# A nanobody against ribosomal protein bL21

The target was the bacterial large ribosomal subunit protein bL21.

Target sequence: MYAVIESGGKQHRVVEGETLKLEKIDVPTGGSIEFDRVLLIGGDSVKIGTPLVAGGKVTAEVVAHGRHGKIKIVKFNRRKHYRRETGHRQWYTEVKITGITA

Starting nanobody, numbered sequentially along the chain: QVQLQESGGGSVQAGGSLRLSCVASGSTFSIYTMDWYRQAPGKQRELVAGIRSDGTRYYGDFVKGRFTISRDNAKNTVYLQMDSLKPEDTAVYYCAATRRYSRDYGRDYWGHGTQVTVSS

This is the structural model for those sequences.
Amino acid sequence: MYAVIESGGKQHRVVEGETLKLEKIDVPTGGSIEFDRVLLIGGDSVKIGTPLVAGGKVTAEVVAHGRHGKIKIVKFNRRKHYRRETGHRQWYTEVKITGITA
Amino acid sequence: QVQLQESGGGSVQAGGSLRLSCVASGSTFSIYTMDWYRQAPGKQRELVAGIRSDGTRYYGDFVKGRFTISRDNAKNTVYLQMDSLKPEDTAVYYCAATRRYSRDYGRDYWGHGTQVTVSS
């Protein structure tokens, strides 16, 4: 069974147990993610969204964070000490798909 | 400019529930990622839950299915339903808003916080 989800303006075809890299989500490792924009669920039968599959949900767990070309750890503190990084290279969050629900 | 106002905090017994609300004003709510953070005395502020403009939801590792974030774009409001509350959930809860793709500013907006106290 697989799903096609929309996240970060991109479509991803995913299966349970697969890892994928997403646009950064500021969630510690072990945190959970729920994708509500499910466009299609496939397998023994196919459910096609119009545009979204009703009741469709894909769940994932955060396994790592990184940045293309260099790994950086971001620490949170009080707002006046927090520095938001914006720039030329994008941070990514690696997640493992834990479930696909119709 | 975005202004955020939290409400719904208070005192509750362990095992109880609370629903926090955060109303945003001053800008188009639908384009923001909305987060809930919390900070207990002597601890660092930590992410509780967040919801992106595309509806992707995420939760900190300690949540373990007990909390649910949602948003109502028509009311410019984000909610945090907190169930099965524990004394360790006692903290000030902050609403935050971040504009996706605001590369030039990098600005975040924060509410003033609402106290949640869970007694055993």

All structures and binding effects here were predicted by computation, with no experimental measurements behind them.

## CDR2 and the target's strand edge

The first candidate combined Tyr59→Gln in CDR2 with Arg100→Ile and Asp108→Glu in CDR3. Tyr59 made a backbone hydrogen bond with target Ser32, while the other two had no persistent target contact. The calculation strongly disfavored the set and found no reliable binding pose. Glutamine can make the same backbone bond, so the contacts did not explain this.

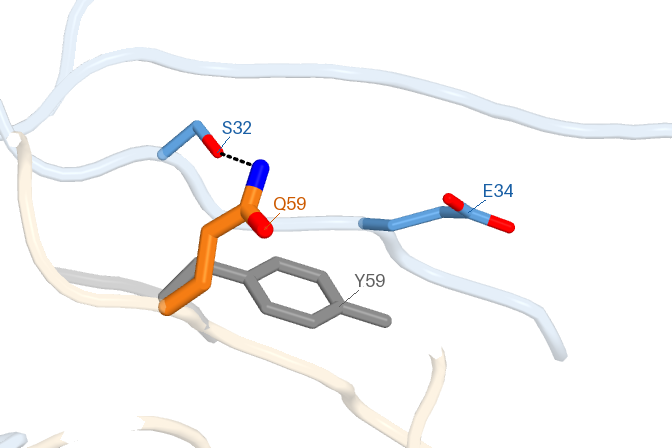
Tyr59→Gln near target Ser32 and Glu34, with the old side chain gray, the new one orange and target residues blue. In every panel, a dashed line is a polar contact in that particular model; the text counts only contacts that most of the models share.

Gly55→Ser changed a CDR2 residue that only grazed target Glu34 and Asp36. It was predicted to be helpful, and this candidate became the reference, the design used for further substitutions and comparisons. Serine grazed the same residues, so any benefit may have come from making the loop less flexible.

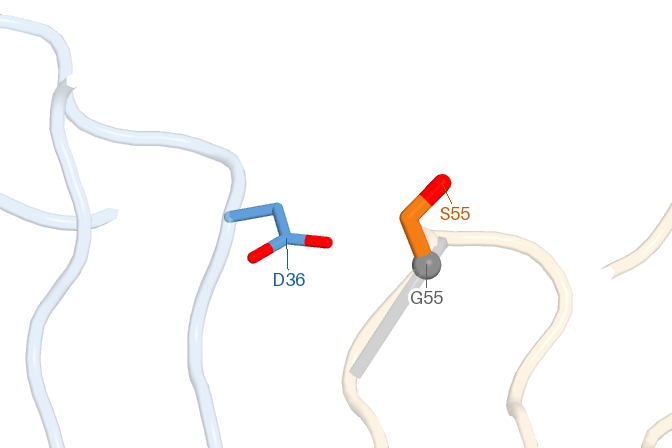
Gly55→Ser beside target Asp36.

Next came Arg52→Val, Thr56→Arg and Tyr105→Leu. In the reference, Arg52 rested on target Ile25, Thr56 lay against target Phe35, and Tyr105 in CDR3 brushed target Lys24 and Trp91. Together they were predicted to be very harmful, leaving no dependable pose. A long, charged arginine may fit poorly beside Phe35, though its effect was not isolated.

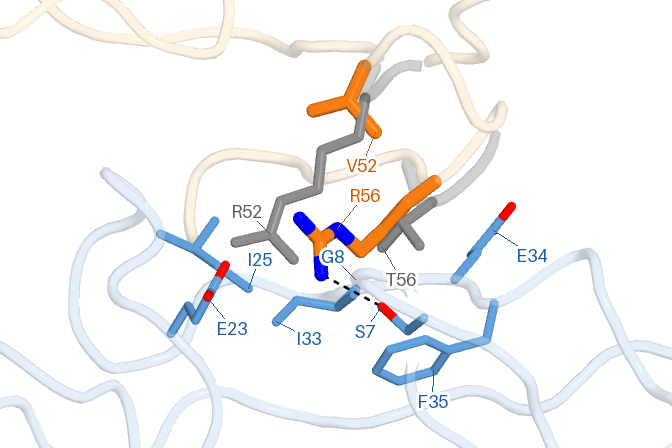
Thr56→Arg and Arg52→Val near target Ile25, Ile33 and Phe35.

Another candidate carried Ser53→Asp, Ser55→Gly and Arg57→Ile. Ser53 had no lasting contact, and Ser55 skimmed target Glu34 and Asp36. Arg57 formed salt bridges with both acids and a backbone hydrogen bond with Glu34, despite the like charge of target Lys57 nearby. This combination was heavily disfavored. Ile57 kept the backbone bond but lost the salt bridges, Asp53 made no steady contact, and Gly55 still skimmed the acids. Losing the charge pairing and undoing the earlier serine gain probably both mattered.

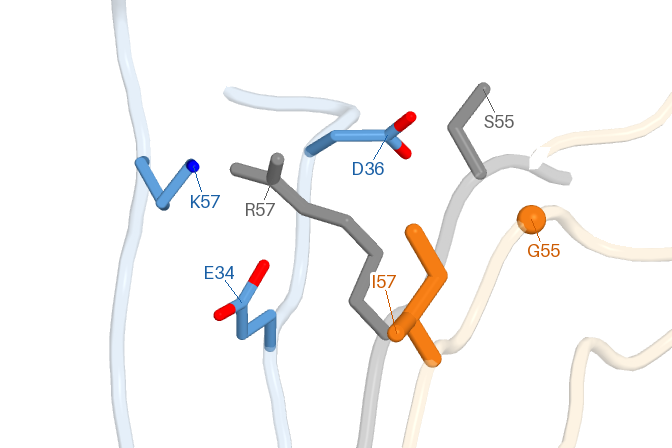
Arg57→Ile and Ser55→Gly near target Glu34, Asp36 and Lys57.

Ser55→Thr, Thr56→Ala and Tyr59→Gln altered the light contact with the target's acids, the packing on its Phe35, and a tyrosine that bonded to its Ser32 and now also leaned on its Glu34. The predicted harm was large, with no convincing pose. Alanine and glutamine may have offered too little packing surface.

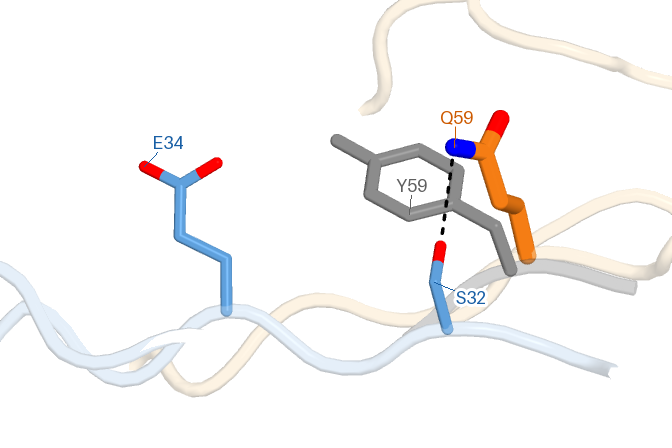
Tyr59→Gln with target Ser32 and Glu34.

Arg52→Thr, Tyr58→Met and Tyr59→Ser were tried together. Arg52 touched target Ile25, Tyr58 covered the hydrophobic patch of target Ile25, Val27 and Ile33, and Tyr59 lay along target Ser32 and Glu34. The calculation strongly disfavored them and could not place the nanobody reliably. Removing both aromatic rings plausibly stripped away much of the packing.

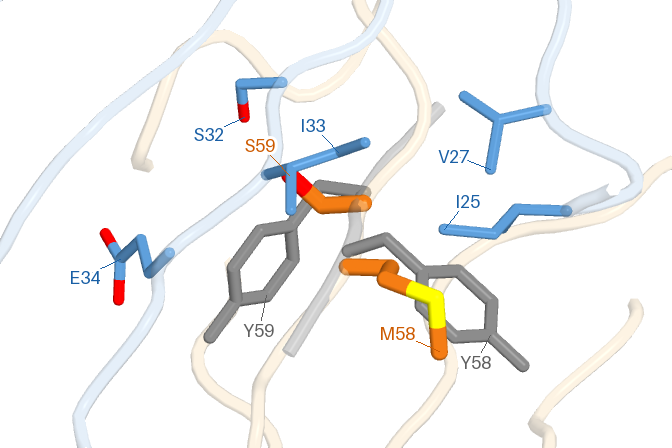
Tyr58→Met and Tyr59→Ser, overlaid on the reference pose, near target Ile25, Val27, Ser32, Ile33 and Glu34.

## Binder positions 54, 56 and 57

Asp54→Glu lengthened a side chain that hydrogen-bonded to the backbone of target Gly8. On its own it was predicted to be very harmful, and no reliable pose emerged. Since the charge was unchanged, the bond or the shape of the loop probably depended on aspartate's shorter reach.

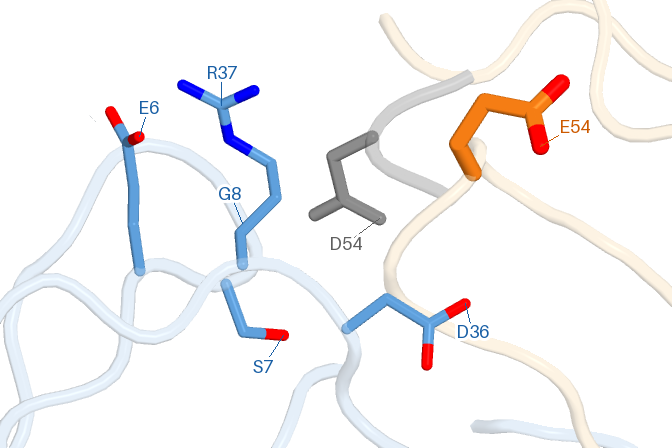
Asp54→Glu, overlaid on the reference pose, near target Ser7 and Gly8.

Thr56→Lys replaced the compact residue lying against target Phe35. The calculation disfavored it by a wide margin, with no settled pose. The site may lack room for a long side chain or a way to accommodate its charge.

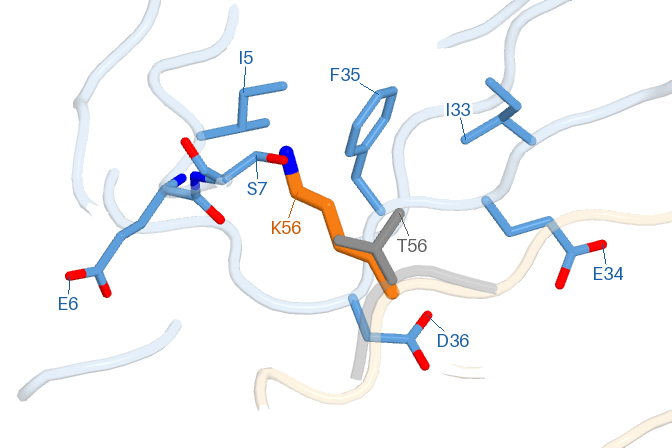
Thr56→Lys, overlaid on the reference pose, near target Ile33, Glu34 and Phe35.

Arg57→Pro changed the residue that paired with the backbone of target Glu34 and formed salt bridges with Glu34 and Asp36. Large harm was predicted, and the complex had no dependable arrangement. Proline lacks both a positive charge and a backbone NH, so it probably disrupted the charge pairing and the strand pairing together.

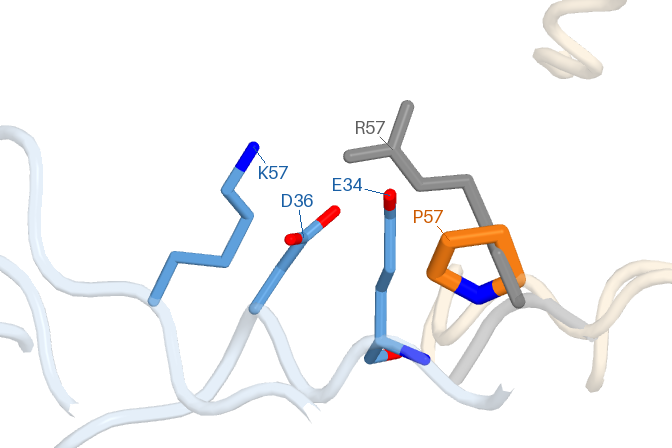
Arg57→Pro, overlaid on the reference pose, with target Glu34, Asp36 and Lys57.

## Packing around target Ile25, Ile33 and Phe35

Ser55→Ala, Tyr58→Ser and Tyr59→Ile changed the light contact with the target's acids, the ring on its hydrophobic patch and the ring on its Glu34. The set was strongly disfavored and gave no credible pose. Serine seemed too small and polar to cover the patch, although the other substitutions could have contributed.

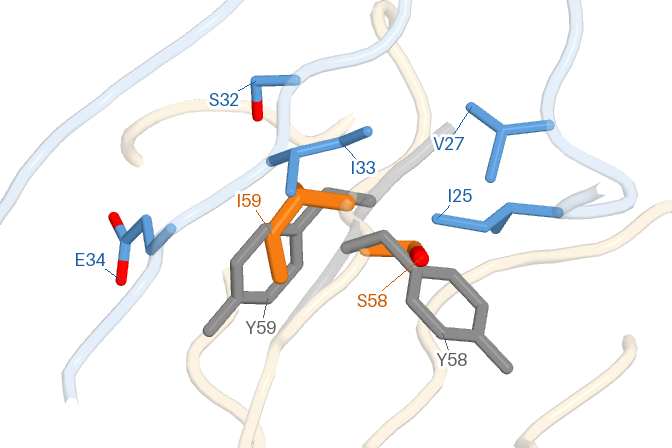
Tyr58→Ser and Tyr59→Ile, overlaid on the reference pose, near target Ile25, Val27, Ile33 and Glu34.

The next candidate joined Arg52→Leu, Thr56→Phe and Arg107→Gly. The old residues touched target Ile25, lay against target Phe35 and, from CDR3, formed a salt bridge with target Asp26, respectively. It was predicted to be very harmful, with no reliable placement. Crowding at position 56 and loss of the salt bridge were both plausible causes.

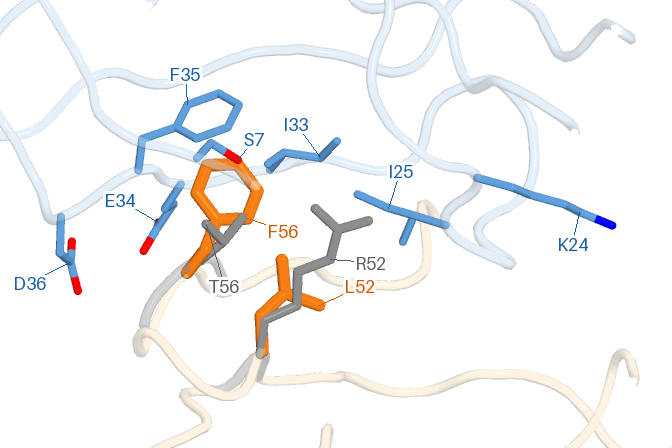
Thr56→Phe and Arg52→Leu, overlaid on the reference pose, near target Ile25, Ile33 and Phe35.

Thr56→Ile, Tyr58→His and Tyr59→Leu replaced the residues on target Phe35, on the hydrophobic patch, and along target Ser32 and Glu34. The calculation weighed heavily against them and settled on no pose. Histidine's smaller, more polar ring may have suited the patch poorly, but the three effects could not be separated.

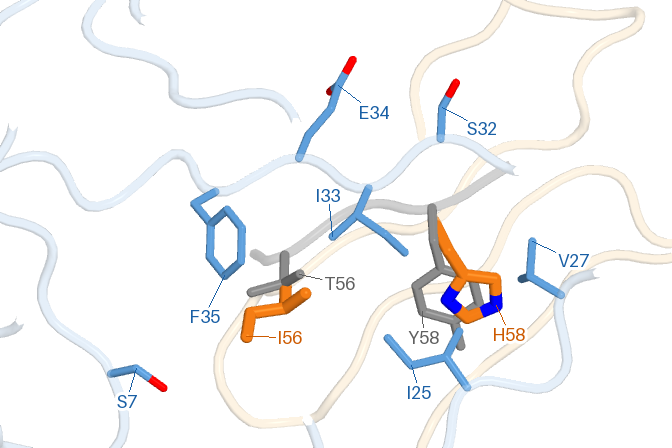
Tyr58→His and Thr56→Ile near target Ile25, Val27, Ile33 and Phe35.

## CDR3 and the flanks of CDR2

Arg107→Lys exchanged the binder's salt-bridge partner for target Asp26. It was predicted to be harmless but no better, so the reference kept arginine. Lysine preserved the bridge, suggesting that either positive side chain could serve.

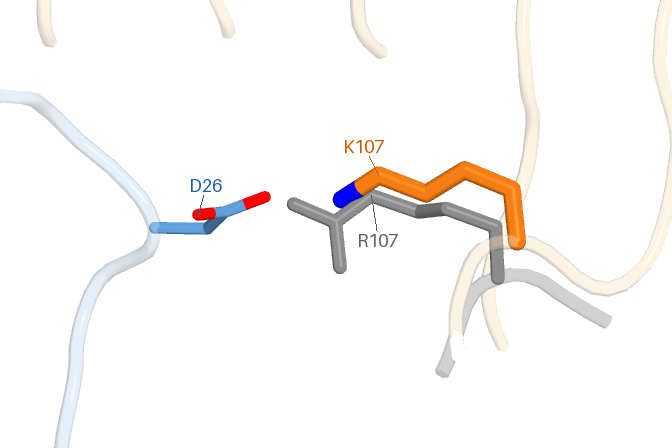
Arg107→Lys with target Asp26.

Tyr59→Arg altered only the residue that bonded to the backbone of target Ser32 and leaned on Glu34. It was strongly disfavored, and no trustworthy pose remained. Although arginine might have paired with Glu34, the flat tyrosine ring apparently mattered more, perhaps for packing or for supporting the binder's strand.

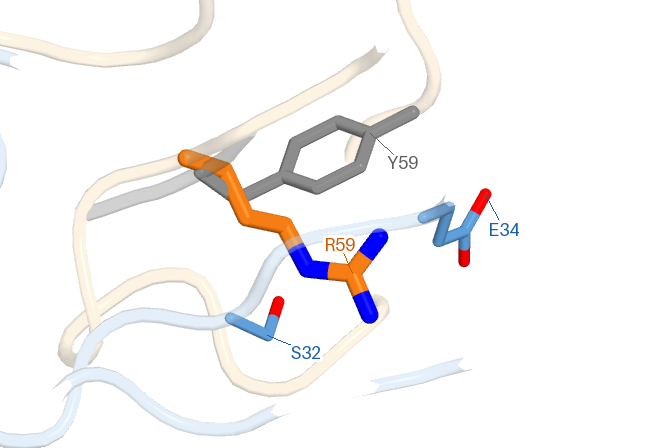
Tyr59→Arg, overlaid on the reference pose, with target Ser32 and Glu34.

Arg52→Leu was then combined with Tyr101→Lys and Tyr105→Asn in CDR3. Arg52 rested on target Ile25, Tyr101 had no steady contact, and Tyr105 brushed target Lys24 and Trp91. The calculation favored this candidate, and it became the reference. Leu52 kept the Ile25 contact, Lys101 lay against target Lys24 and hydrogen-bonded to its backbone, and Asn105 had no lasting contact. The new bond and a nonpolar partner for Ile25 may both have helped, but neither was isolated. Leu52 had also appeared in a disfavored set, so its companions evidently mattered.

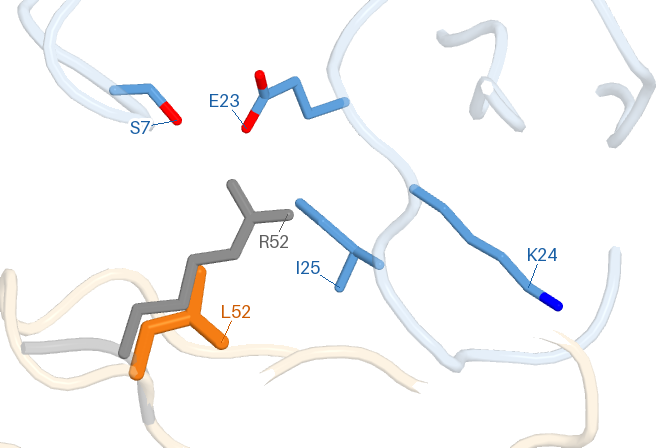
Arg52→Leu near target Lys24 and Ile25.

## The CDR2 turn and its neighbors

Ser55→Lys, Tyr58→Leu and Tyr59→Ser changed a residue grazing target Glu34, Asp36 and Arg37, along with the tyrosines on the hydrophobic patch and the strand edge. They were predicted to be very harmful. Leu58 still met the patch, Ser59 kept the backbone bond but lost the Glu34 packing, and Lys55 only grazed the acids. The pose shifted, breaking the bond from Asp54 to target Gly8 and the salt bridge from Arg57 to target Asp36. The tyrosines may therefore have helped align the rest of CDR2.

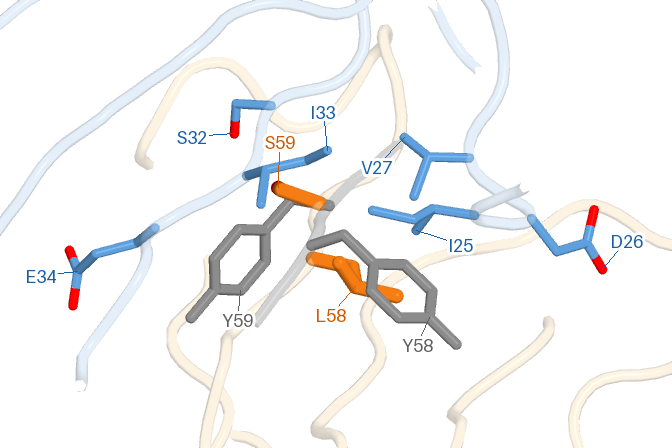
Tyr58→Leu and Tyr59→Ser near target Ile25, Val27, Ser32, Ile33 and Glu34.

Thr56→Ile, Arg57→Ile and Lys101→Glu replaced the residues engaging target Phe35, the Glu34 and Asp36 pair, and Lys24. The calculation strongly disfavored the combination, yielding no reliable pose. Isoleucine cannot form salt bridges and glutamate cannot donate lysine's side-chain hydrogen bond, so several contacts probably suffered at once.

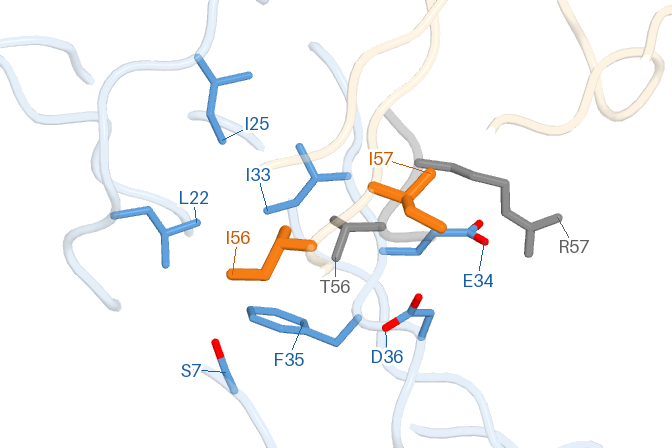
Arg57→Ile and Thr56→Ile near target Glu34, Phe35 and Asp36.

Ser55→Asp put a negative charge where serine skimmed target Glu34, Asp36 and Arg37. It was predicted to be harmless, with no gain, and serine was retained. Aspartate only brushed the two acids, probably too lightly for repulsion to matter.

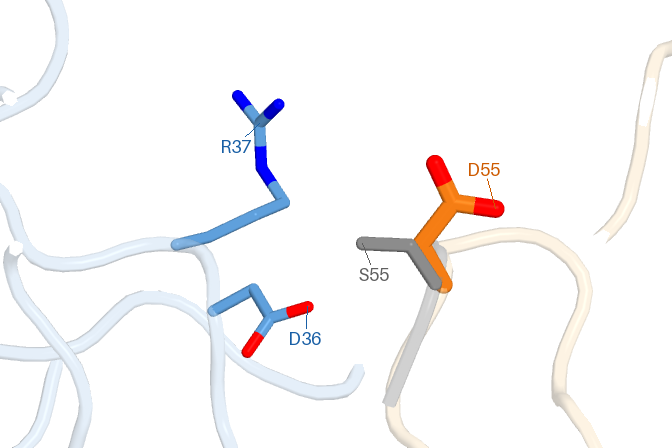
Ser55→Asp near target Asp36 and Arg37.

## The resulting interface

The best design overall carried Arg52→Leu, Gly55→Ser, Tyr101→Lys and Tyr105→Asn. The calculation favored it over the starting nanobody, with moderate confidence in its interface.

Final sequence: QVQLQESGGGSVQAGGSLRLSCVASGSTFSIYTMDWYRQAPGKQRELVAGILSDSTRYYGDFVKGRFTISRDNAKNTVYLQMDSLKPEDTAVYYCAATRRKSRDNGRDYWGHGTQVTVSS

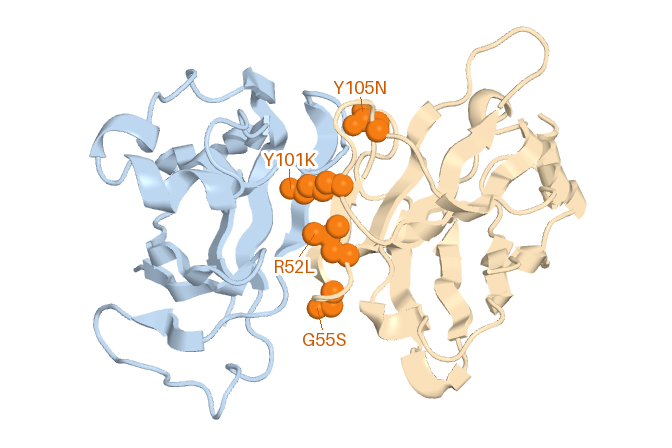
The final complex, with the target pale blue, the binder pale orange and side chains that differ from the start as orange spheres.

The predictions favored a binder whose CDR2 paired backbone to backbone with target Ser32 and Glu34. They supported short Asp54 reaching target Gly8, compact Thr56 against target Phe35, positive Arg57 facing target Glu34 and Asp36, and aromatic Tyr59 on Glu34. Tyr58 covered target Ile25, Val27 and Ile33, and every candidate replacing it was disfavored, though it was never changed alone. Framework Leu47 and Asp61 touched target Val27 and Gly30 but went untested.

There was more freedom at the edges. Serine or aspartate suited position 55, and arginine or lysine at 107 paired with target Asp26. Leu52 on target Ile25 and Lys101 at target Lys24 were favored as a set with Asn105. The predictions argued most directly against glutamate at 54, lysine at 56, proline at 57 and arginine at 59, and more broadly against reverting to glycine at 55 or replacing any residue in the run from Thr56 to Tyr59.